# Mutating a nanobody against a DUF2442 protein

The target was a bacterial DUF2442 domain-containing protein.

Target sequence: MYEIDGILYAGKPADMIKVTGVKTLQNYQLLLTFSTGERKLYDVRHLLDLPVFQPLKDKSTFDNVHLDFDTVTWCNGDIDIAPETLYSDSVAITEVKEA

Starting nanobody: EVQLVESGGGLVQPGGSLRLSCAASGFTISNYDMAWFRQAPGKEREFVAESLSSGNTFYGASVVGRFTMSRDDSKNTVYLQMNSLRAEDTAVYYCAADSSYNPYGPFKYWGQGTLVTVSS

Modelled complex:
Amino acid sequence: MYEIDGILYAGKPADMIKVTGVKTLQNYQLLLTFSTGERKLYDVRHLLDLPVFQPLKDKSTFDNVHLDFDTVTWCNGDIDIAPETLYSDSVAITEVKEA
Amino acid sequence: EVQLVESGGGLVQPGGSLRLSCAASGFTISNYDMAWFRQAPGKEREFVAESLSSGNTFYGASVVGRFTMSRDDSKNTVYLQMNSLRAEDTAVYYCAADSSYNPYGPFKYWGQGTLVTVSS
Repeated sequence: MYEIDGILYAGKPADMIKVTGVKTLQNYQLLLTFSTGERKLYDVRHLLDLPVFQPLKDKSTFDNVHLDFDTVTWCNGDIDIAPETLYSDSVAITEVKEA
Repeated sequence: EVQLVESGGGLVQPGGSLRLSCAASGFTISNYDMAWFRQAPGKEREFVAESLSSGNTFYGASVVGRFTMSRDDSKNTVYLQMNSLRAEDTAVYYCAADSSYNPYGPFKYWGQGTLVTVSS
């Protein structure tokens, strides 16, 4: 959070986190790449009982994922997930660099 | 015609090692992101490892430090060296591939799977 002229604004990180890649997996999981270089797994299933996400129960719809506005979208942008939500709720995948 | 053929699965004792192979045909792996997944009986398919065409390699938390993924471009084959095997590693292991130029969507190609059983 930061303040300008007595008005509080939502804080921006010094580097905005963006989604730069997404692979869909069989069990409603996303294999994500972030602008930080991190790769993480996100499970969409807990959202599928919400009305807005119900179309993703159809696997062809789920697999027709795109990247718009630096985040994951479906259905021409009608369904999206905030990049901060994806980043905070995803499970990290460990990069191992070879010696 | 694209194919991925896994091999090397079998029965192994806990603490043992296996090396899985995935031979690719119909494309050159040098331009593809290659991955291993696994599915244990009654469980969902789980990410195991990924080797990007750029050379970066990533592992799931449950296998990091024990499994090593590698490529042999001359044989158009990727490998998964599995060490310190545990009963929970019992699963059918699947090789997957997708073009490194495709930024989104599912992995396009999958193998038939090879069974690894870790049991005394």

The site lay mostly on the target's strands, mixing hydrophobic residues such as Val22, Leu25 and Ile93 with charged Lys23, Arg39 and Glu95. Numbering is sequential along each chain, without an antibody scheme.

All structures and changes in binding described here were computed, not measured. Each variant was compared with the baseline, the best design up to that point.

## Y104F

The predicted grip of the Y104F variant neither tightened nor loosened, so tyrosine stayed. In the binder's CDR3 loop, Tyr104 touched target Val22, Val65, His66 and Leu67. Phenylalanine kept the Val65 contact and formed a backbone hydrogen bond with Val22, suggesting that the hydroxyl was dispensable.

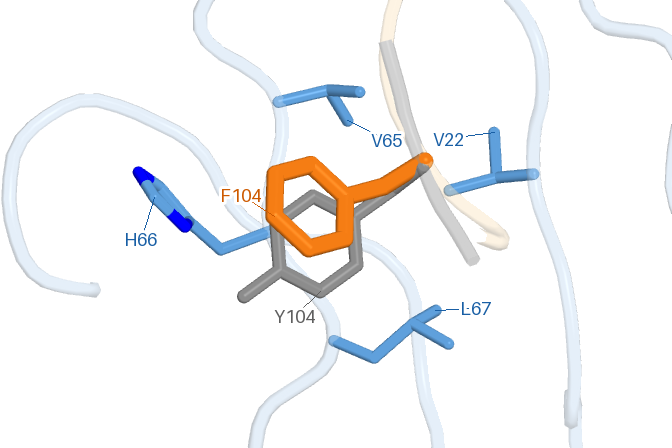
Y104F beside target Val22, Val65, His66 and Leu67, with the old side chain gray, the new one orange and target residues blue. Only one of the repeated predictions is pictured each time, with dashes for its possible hydrogen bonds; the description keeps to bonds found in a majority of the models.

## L52Y

For predicted binding, L52Y was detrimental and was dropped. Leu52 in CDR2 only grazed target Arg39, and the tyrosine variant could not be placed reliably. The ring may have needed more room.

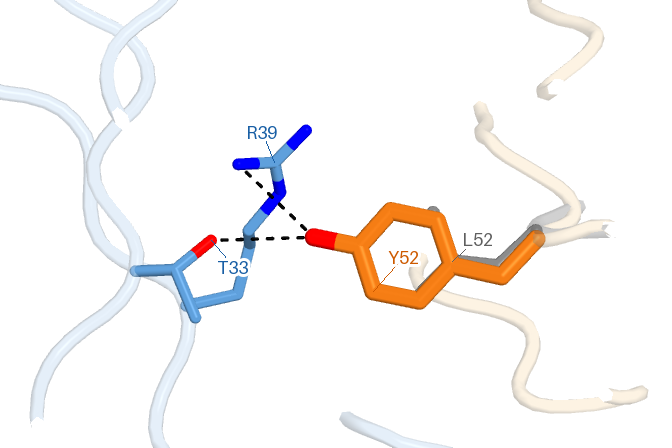
L52Y near target Thr33 and Arg39.

## F58E

With F58E in place, the binder was predicted to fall far below the baseline. Phe58 in CDR2 had rested against target Arg39, Ile93 and Glu95, whereas glutamate yielded no dependable complex. Losing the ring and adding negative charge near Glu95 could both have hurt.

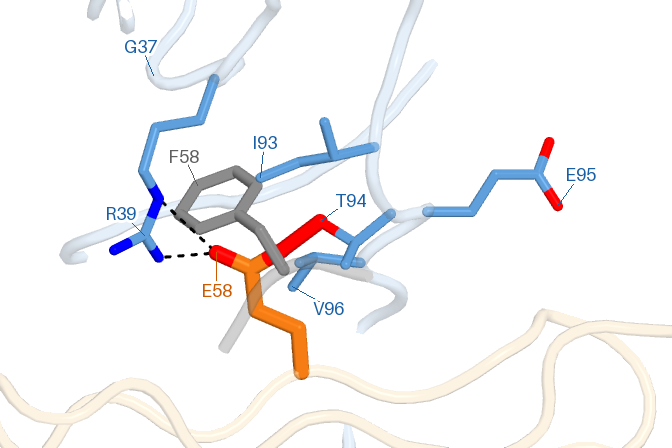
F58E among target Arg39, Ile93 and Glu95.

## F58A and D98L

The modelled grip of the F58A/D98L variant loosened sharply, leaving its position uncertain. It removed both the binder's Phe58 ring and the charge that let Asp98, in CDR3, form a salt bridge with target Lys23. Their effects could not be separated.

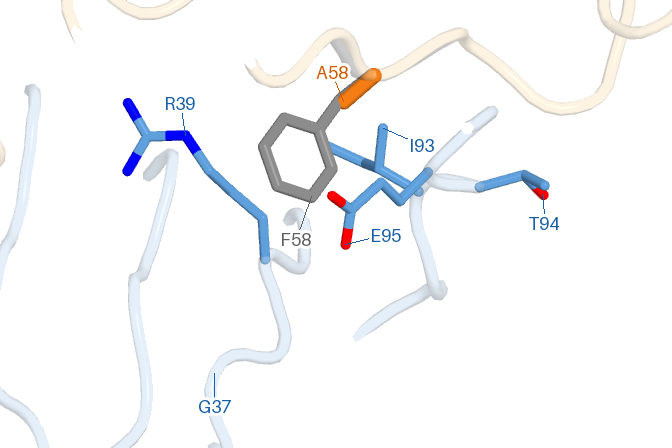
F58A laid onto the earlier design's pose, near target Arg39, Ile93 and Glu95.

## G105T

G105T was detrimental to computed binding. Gly105 in CDR3 made backbone hydrogen bonds with target Val22 and Thr24, while threonine gave no trustworthy arrangement. A side chain probably crowded this close approach between backbones.

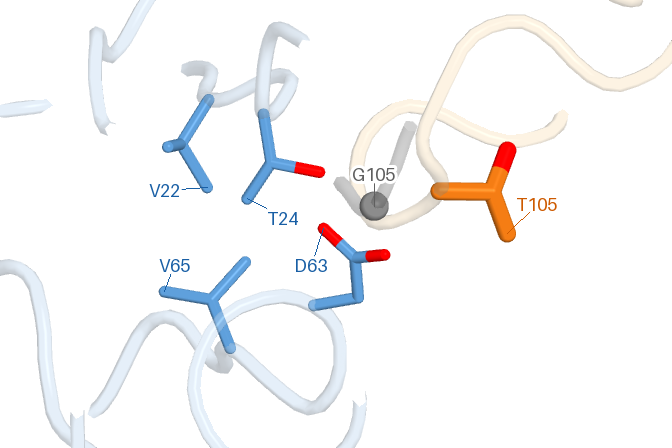
G105T beside target Val22, Thr24, Asp63 and Val65.

## F58W

Carrying F58W, the binder was predicted to outbind the baseline, and it became the new one. Tryptophan kept phenylalanine's contacts with target Arg39, Ile93 and Glu95 and added Thr94. Its broader ring plausibly covered more of the isoleucine and the carbon stems of the charged residues.

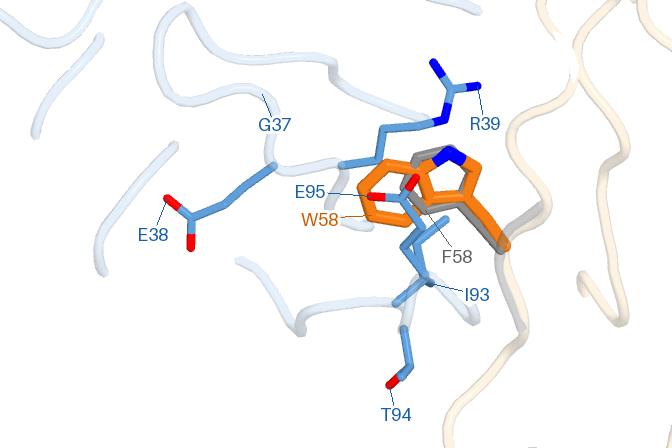
F58W with target Arg39, Ile93, Thr94 and Glu95.

## P103K and Y104A

The predicted grip of the P103K/Y104A variant tightened greatly, and both CDR3 mutations were carried forward. Lysine preserved proline's backbone hydrogen bond with target Val22. Alanine touched target Val65 and His66, where tyrosine had touched Val22, His66 and Leu67. These contacts did not explain so large a gain, and neither mutation could be credited alone.

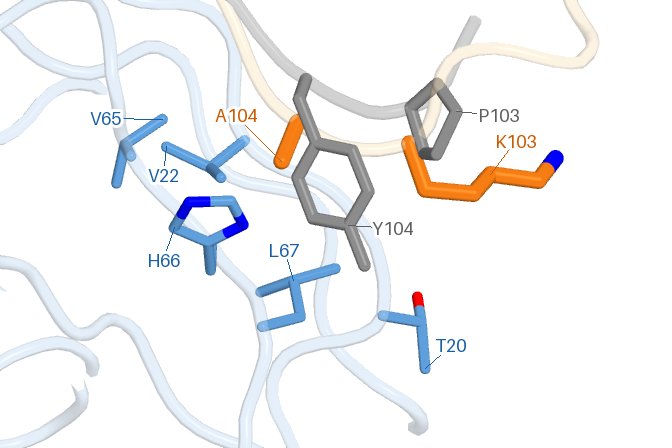
P103K and Y104A near target Val22, Val65, His66 and Leu67.

## G105R

For modelled binding, G105R was severely detrimental. Arginine touched target Val65 and hydrogen-bonded to its backbone, but kept only glycine's bond to Thr24, losing Val22. Binder Asn102, Lys103 and Ala104 also lost their respective contacts with target Lys23, Val22 and Val65, as though the added bulk had displaced the loop.

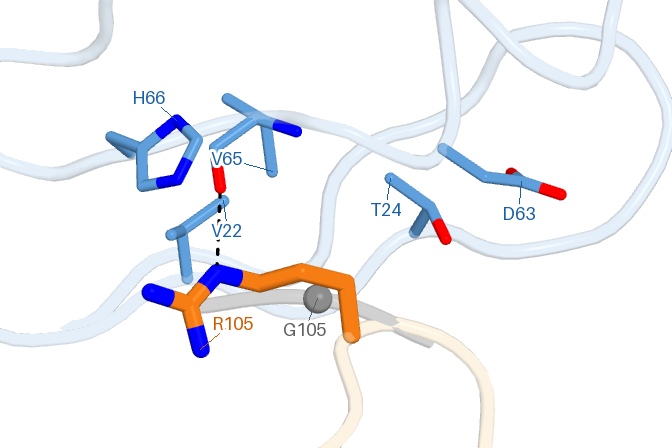
G105R beside target Val22, Thr24 and Val65.

## K103G

With K103G, the binder was expected to underperform the baseline, so lysine remained. Glycine traded the backbone bond with target Val22 for one to Lys23. Meanwhile, binder Asn102 let go of Lys23, and Ala104 parted from target His66. Extra flexibility may have unsettled the loop.

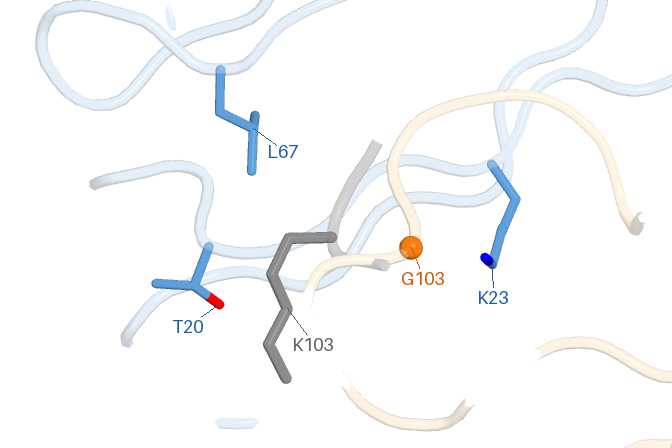
K103G near target Thr20, Lys23 and Leu67.

## N102D and F107R

The computed grip of the N102D/F107R variant loosened drastically, and no reliable complex emerged. In CDR3, the Asn102 backbone had bonded to target Lys23, while Phe107 lay against target Lys23, Leu25 and Leu31. Arginine seemed ill-suited to leucines and a positive charge, although N102D may have contributed.

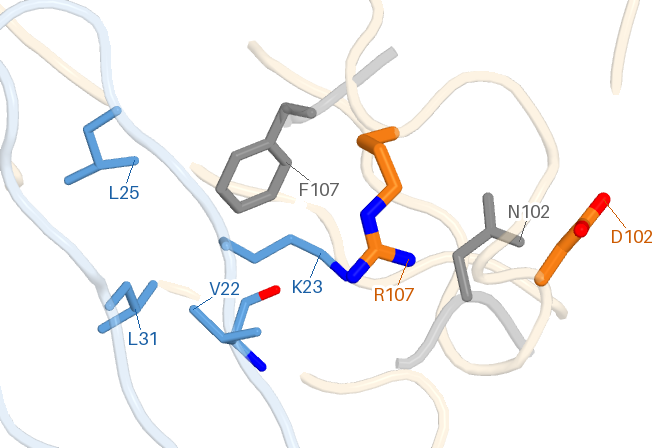
N102D and F107R laid onto the earlier design's pose, near target Lys23, Leu25 and Leu31.

## F107M

F107M was detrimental to predicted binding. Methionine retained target Lys23 and Leu25 and gained a backbone bond with Thr24, but lost Leu31. Elsewhere, binder Asp33 and Ala104 gained contacts while Glu44 and Asn102 lost some. A flexible chain probably filled this patch less well than a flat ring.

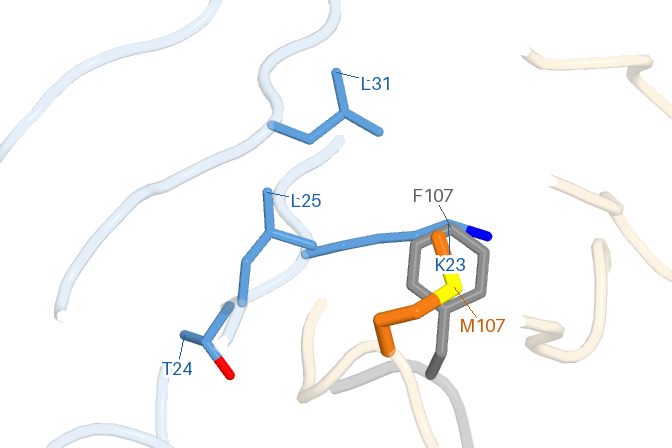
F107M with target Lys23, Thr24, Leu25 and Leu31.

## D98Y

With D98Y in place, the modelled binder outbound the baseline and replaced it. Tyrosine gave up aspartate's salt bridge but still leaned on target Lys23, which now paired with binder Asp33 and Glu50. That arrangement apparently outweighed the lost contacts of binder Trp58, Asn102 and Phe107 with target Glu38, Lys23 and Leu31, respectively. A ring can cover lysine's carbon chain while nearby acids satisfy its charge.

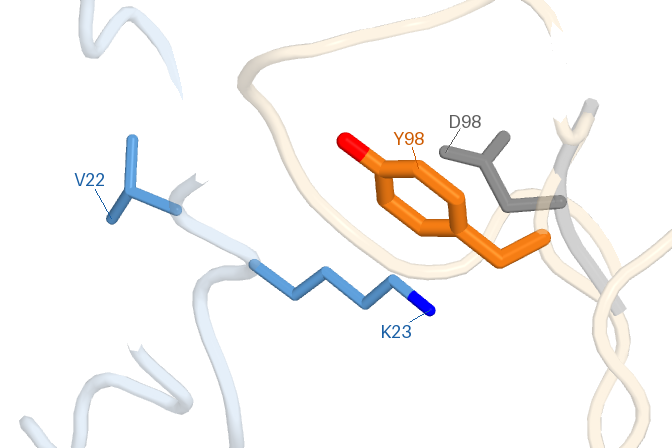
D98Y beside target Val22 and Lys23.

## Y59Q

The predicted grip of the Y59Q variant was about unchanged, and the baseline stood. Like tyrosine, glutamine at this CDR2 position bonded backbone to backbone with target Thr94 and touched Val96, suggesting that neither contact required a ring. Binder Asn56 no longer nestled against target Glu95, at no evident cost.

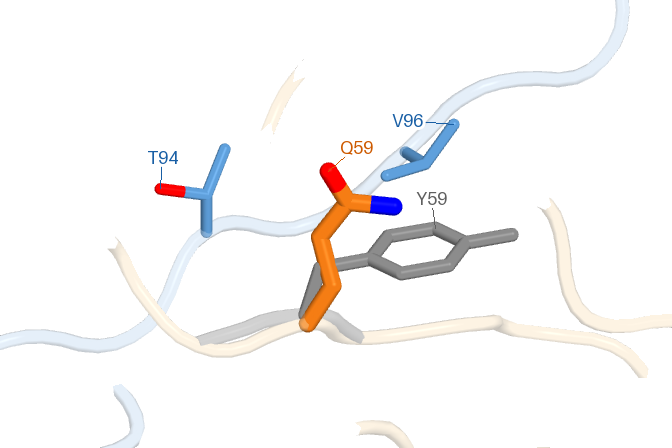
Y59Q beside target Thr94 and Val96.

## D33T and Y98S

For computed binding, D33T with Y98S was detrimental. Threonine in CDR1 lost aspartate's salt bridge to target Lys23, and binder Glu50 lost its bridge to that lysine too. Serine touched and hydrogen-bonded to Lys23, and binder Thr57, Trp58 and Asn102 gained contacts, but these apparently could not offset losing the charge pairs and ring together.

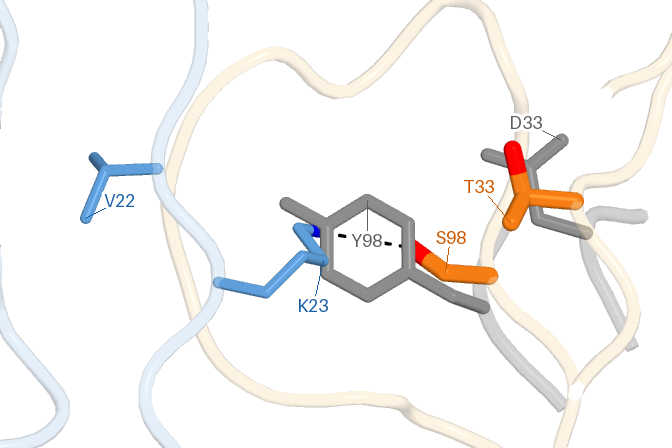
D33T and Y98S near target Val22 and Lys23.

## G105I

Bearing G105I, the binder was predicted to trail the baseline badly. Glycine's backbone bonds with target Val22 and Thr24 gave way to an uncertain placement. As with threonine and arginine, lack of space was the likely cause.

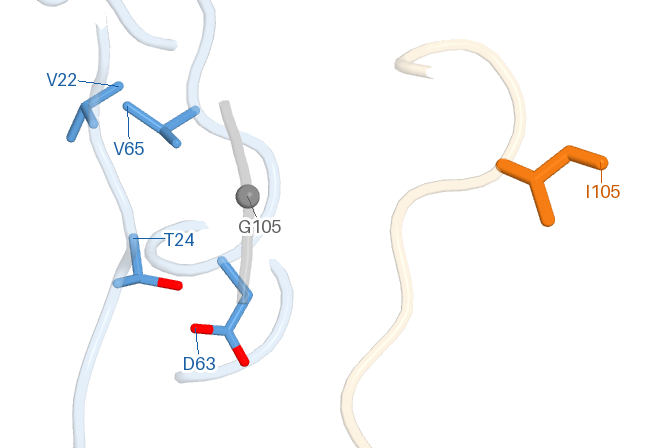
G105I laid onto the earlier design's pose, near target Val22, Thr24, Asp63 and Val65.

## W58F

The modelled grip of the W58F variant loosened, so tryptophan stayed. Both rings reached target Arg39, Ile93, Thr94 and Glu95, so the contact partners alone did not explain the difference. Tryptophan may simply have covered them more fully.

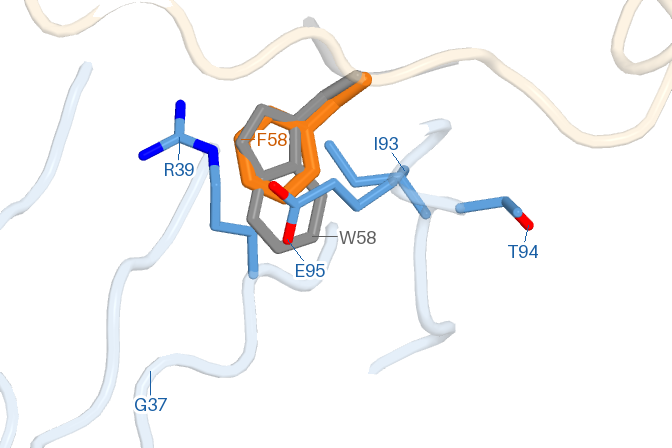
W58F with target Arg39, Ile93, Thr94 and Glu95.

## F107Q

F107Q was strongly detrimental to predicted binding. Phenylalanine had sat against target Lys23 and Leu25, whereas the glutamine variant found no convincing fit. A polar amide was presumably a poor substitute on this greasy surface.

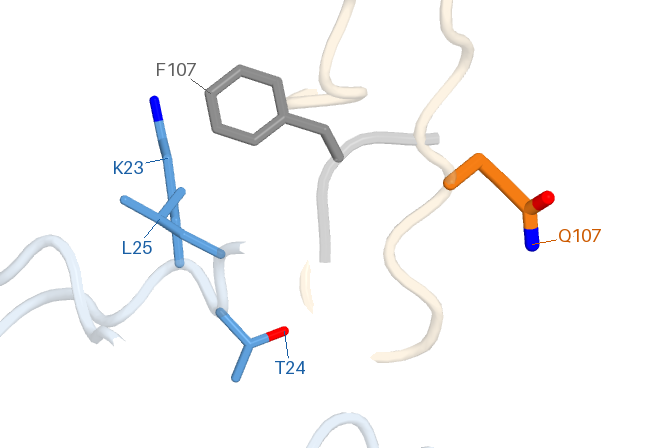
F107Q laid onto the earlier design's pose, near target Lys23, Thr24 and Leu25.

## W58F and A104Y

With W58F and A104Y together, the binder was expected to underperform the baseline, and neither was kept. Phenylalanine retained tryptophan's partners, while tyrosine added target Leu67 to alanine's Val65 and His66 contacts. W58F had already hurt alone, and restoring tyrosine did not rescue it.

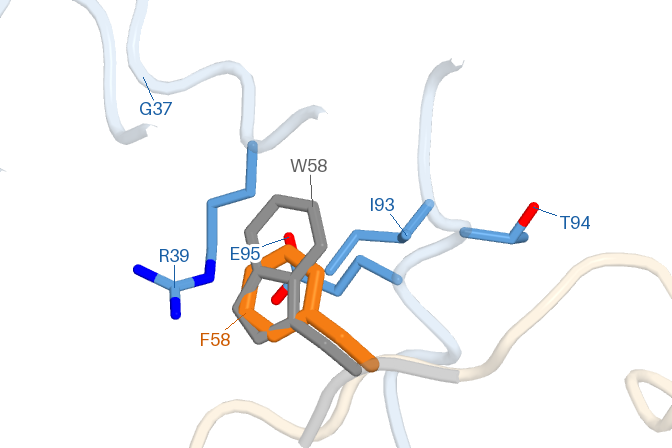
W58F in the double variant, near target Arg39, Ile93, Thr94 and Glu95.

## The resulting design

The best design combined F58W, D98Y, P103K and Y104A. Its predicted binding was far better than the starting nanobody's, and its interface was modelled with confidence.

Final sequence: EVQLVESGGGLVQPGGSLRLSCAASGFTISNYDMAWFRQAPGKEREFVAESLSSGNTWYGASVVGRFTMSRDDSKNTVYLQMNSLRAEDTAVYYCAAYSSYNKAGPFKYWGQGTLVTVSS

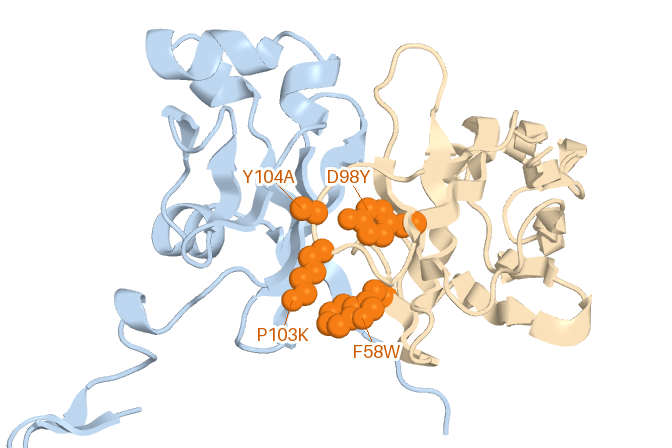
The final complex, with the target pale blue, the binder pale orange and the mutated side chains as orange spheres.

## What this target wants

The predictions favored three aromatic side chains on the binder. Tryptophan at 58 covered target Arg39 and Ile93 through Glu95, and phenylalanine at 107 met target Lys23 and Leu25. Tyrosine at 98 also rested against Lys23, with binder Asp33 and Glu50 supplying the opposite charge.

They also favored close backbone pairing between CDR3 and target Val22 and Thr24, with glycine at binder position 105. Binder Lys103 and Ala104 were favored as a pair, while position 59 accepted either tyrosine or glutamine. Framework Phe37 and Phe47 provided further hydrophobic contacts but were never varied.

The models argued against bulk at binder position 105, glycine at 103, tyrosine at 52, and smaller or polar replacements for the rings at 58 and 107.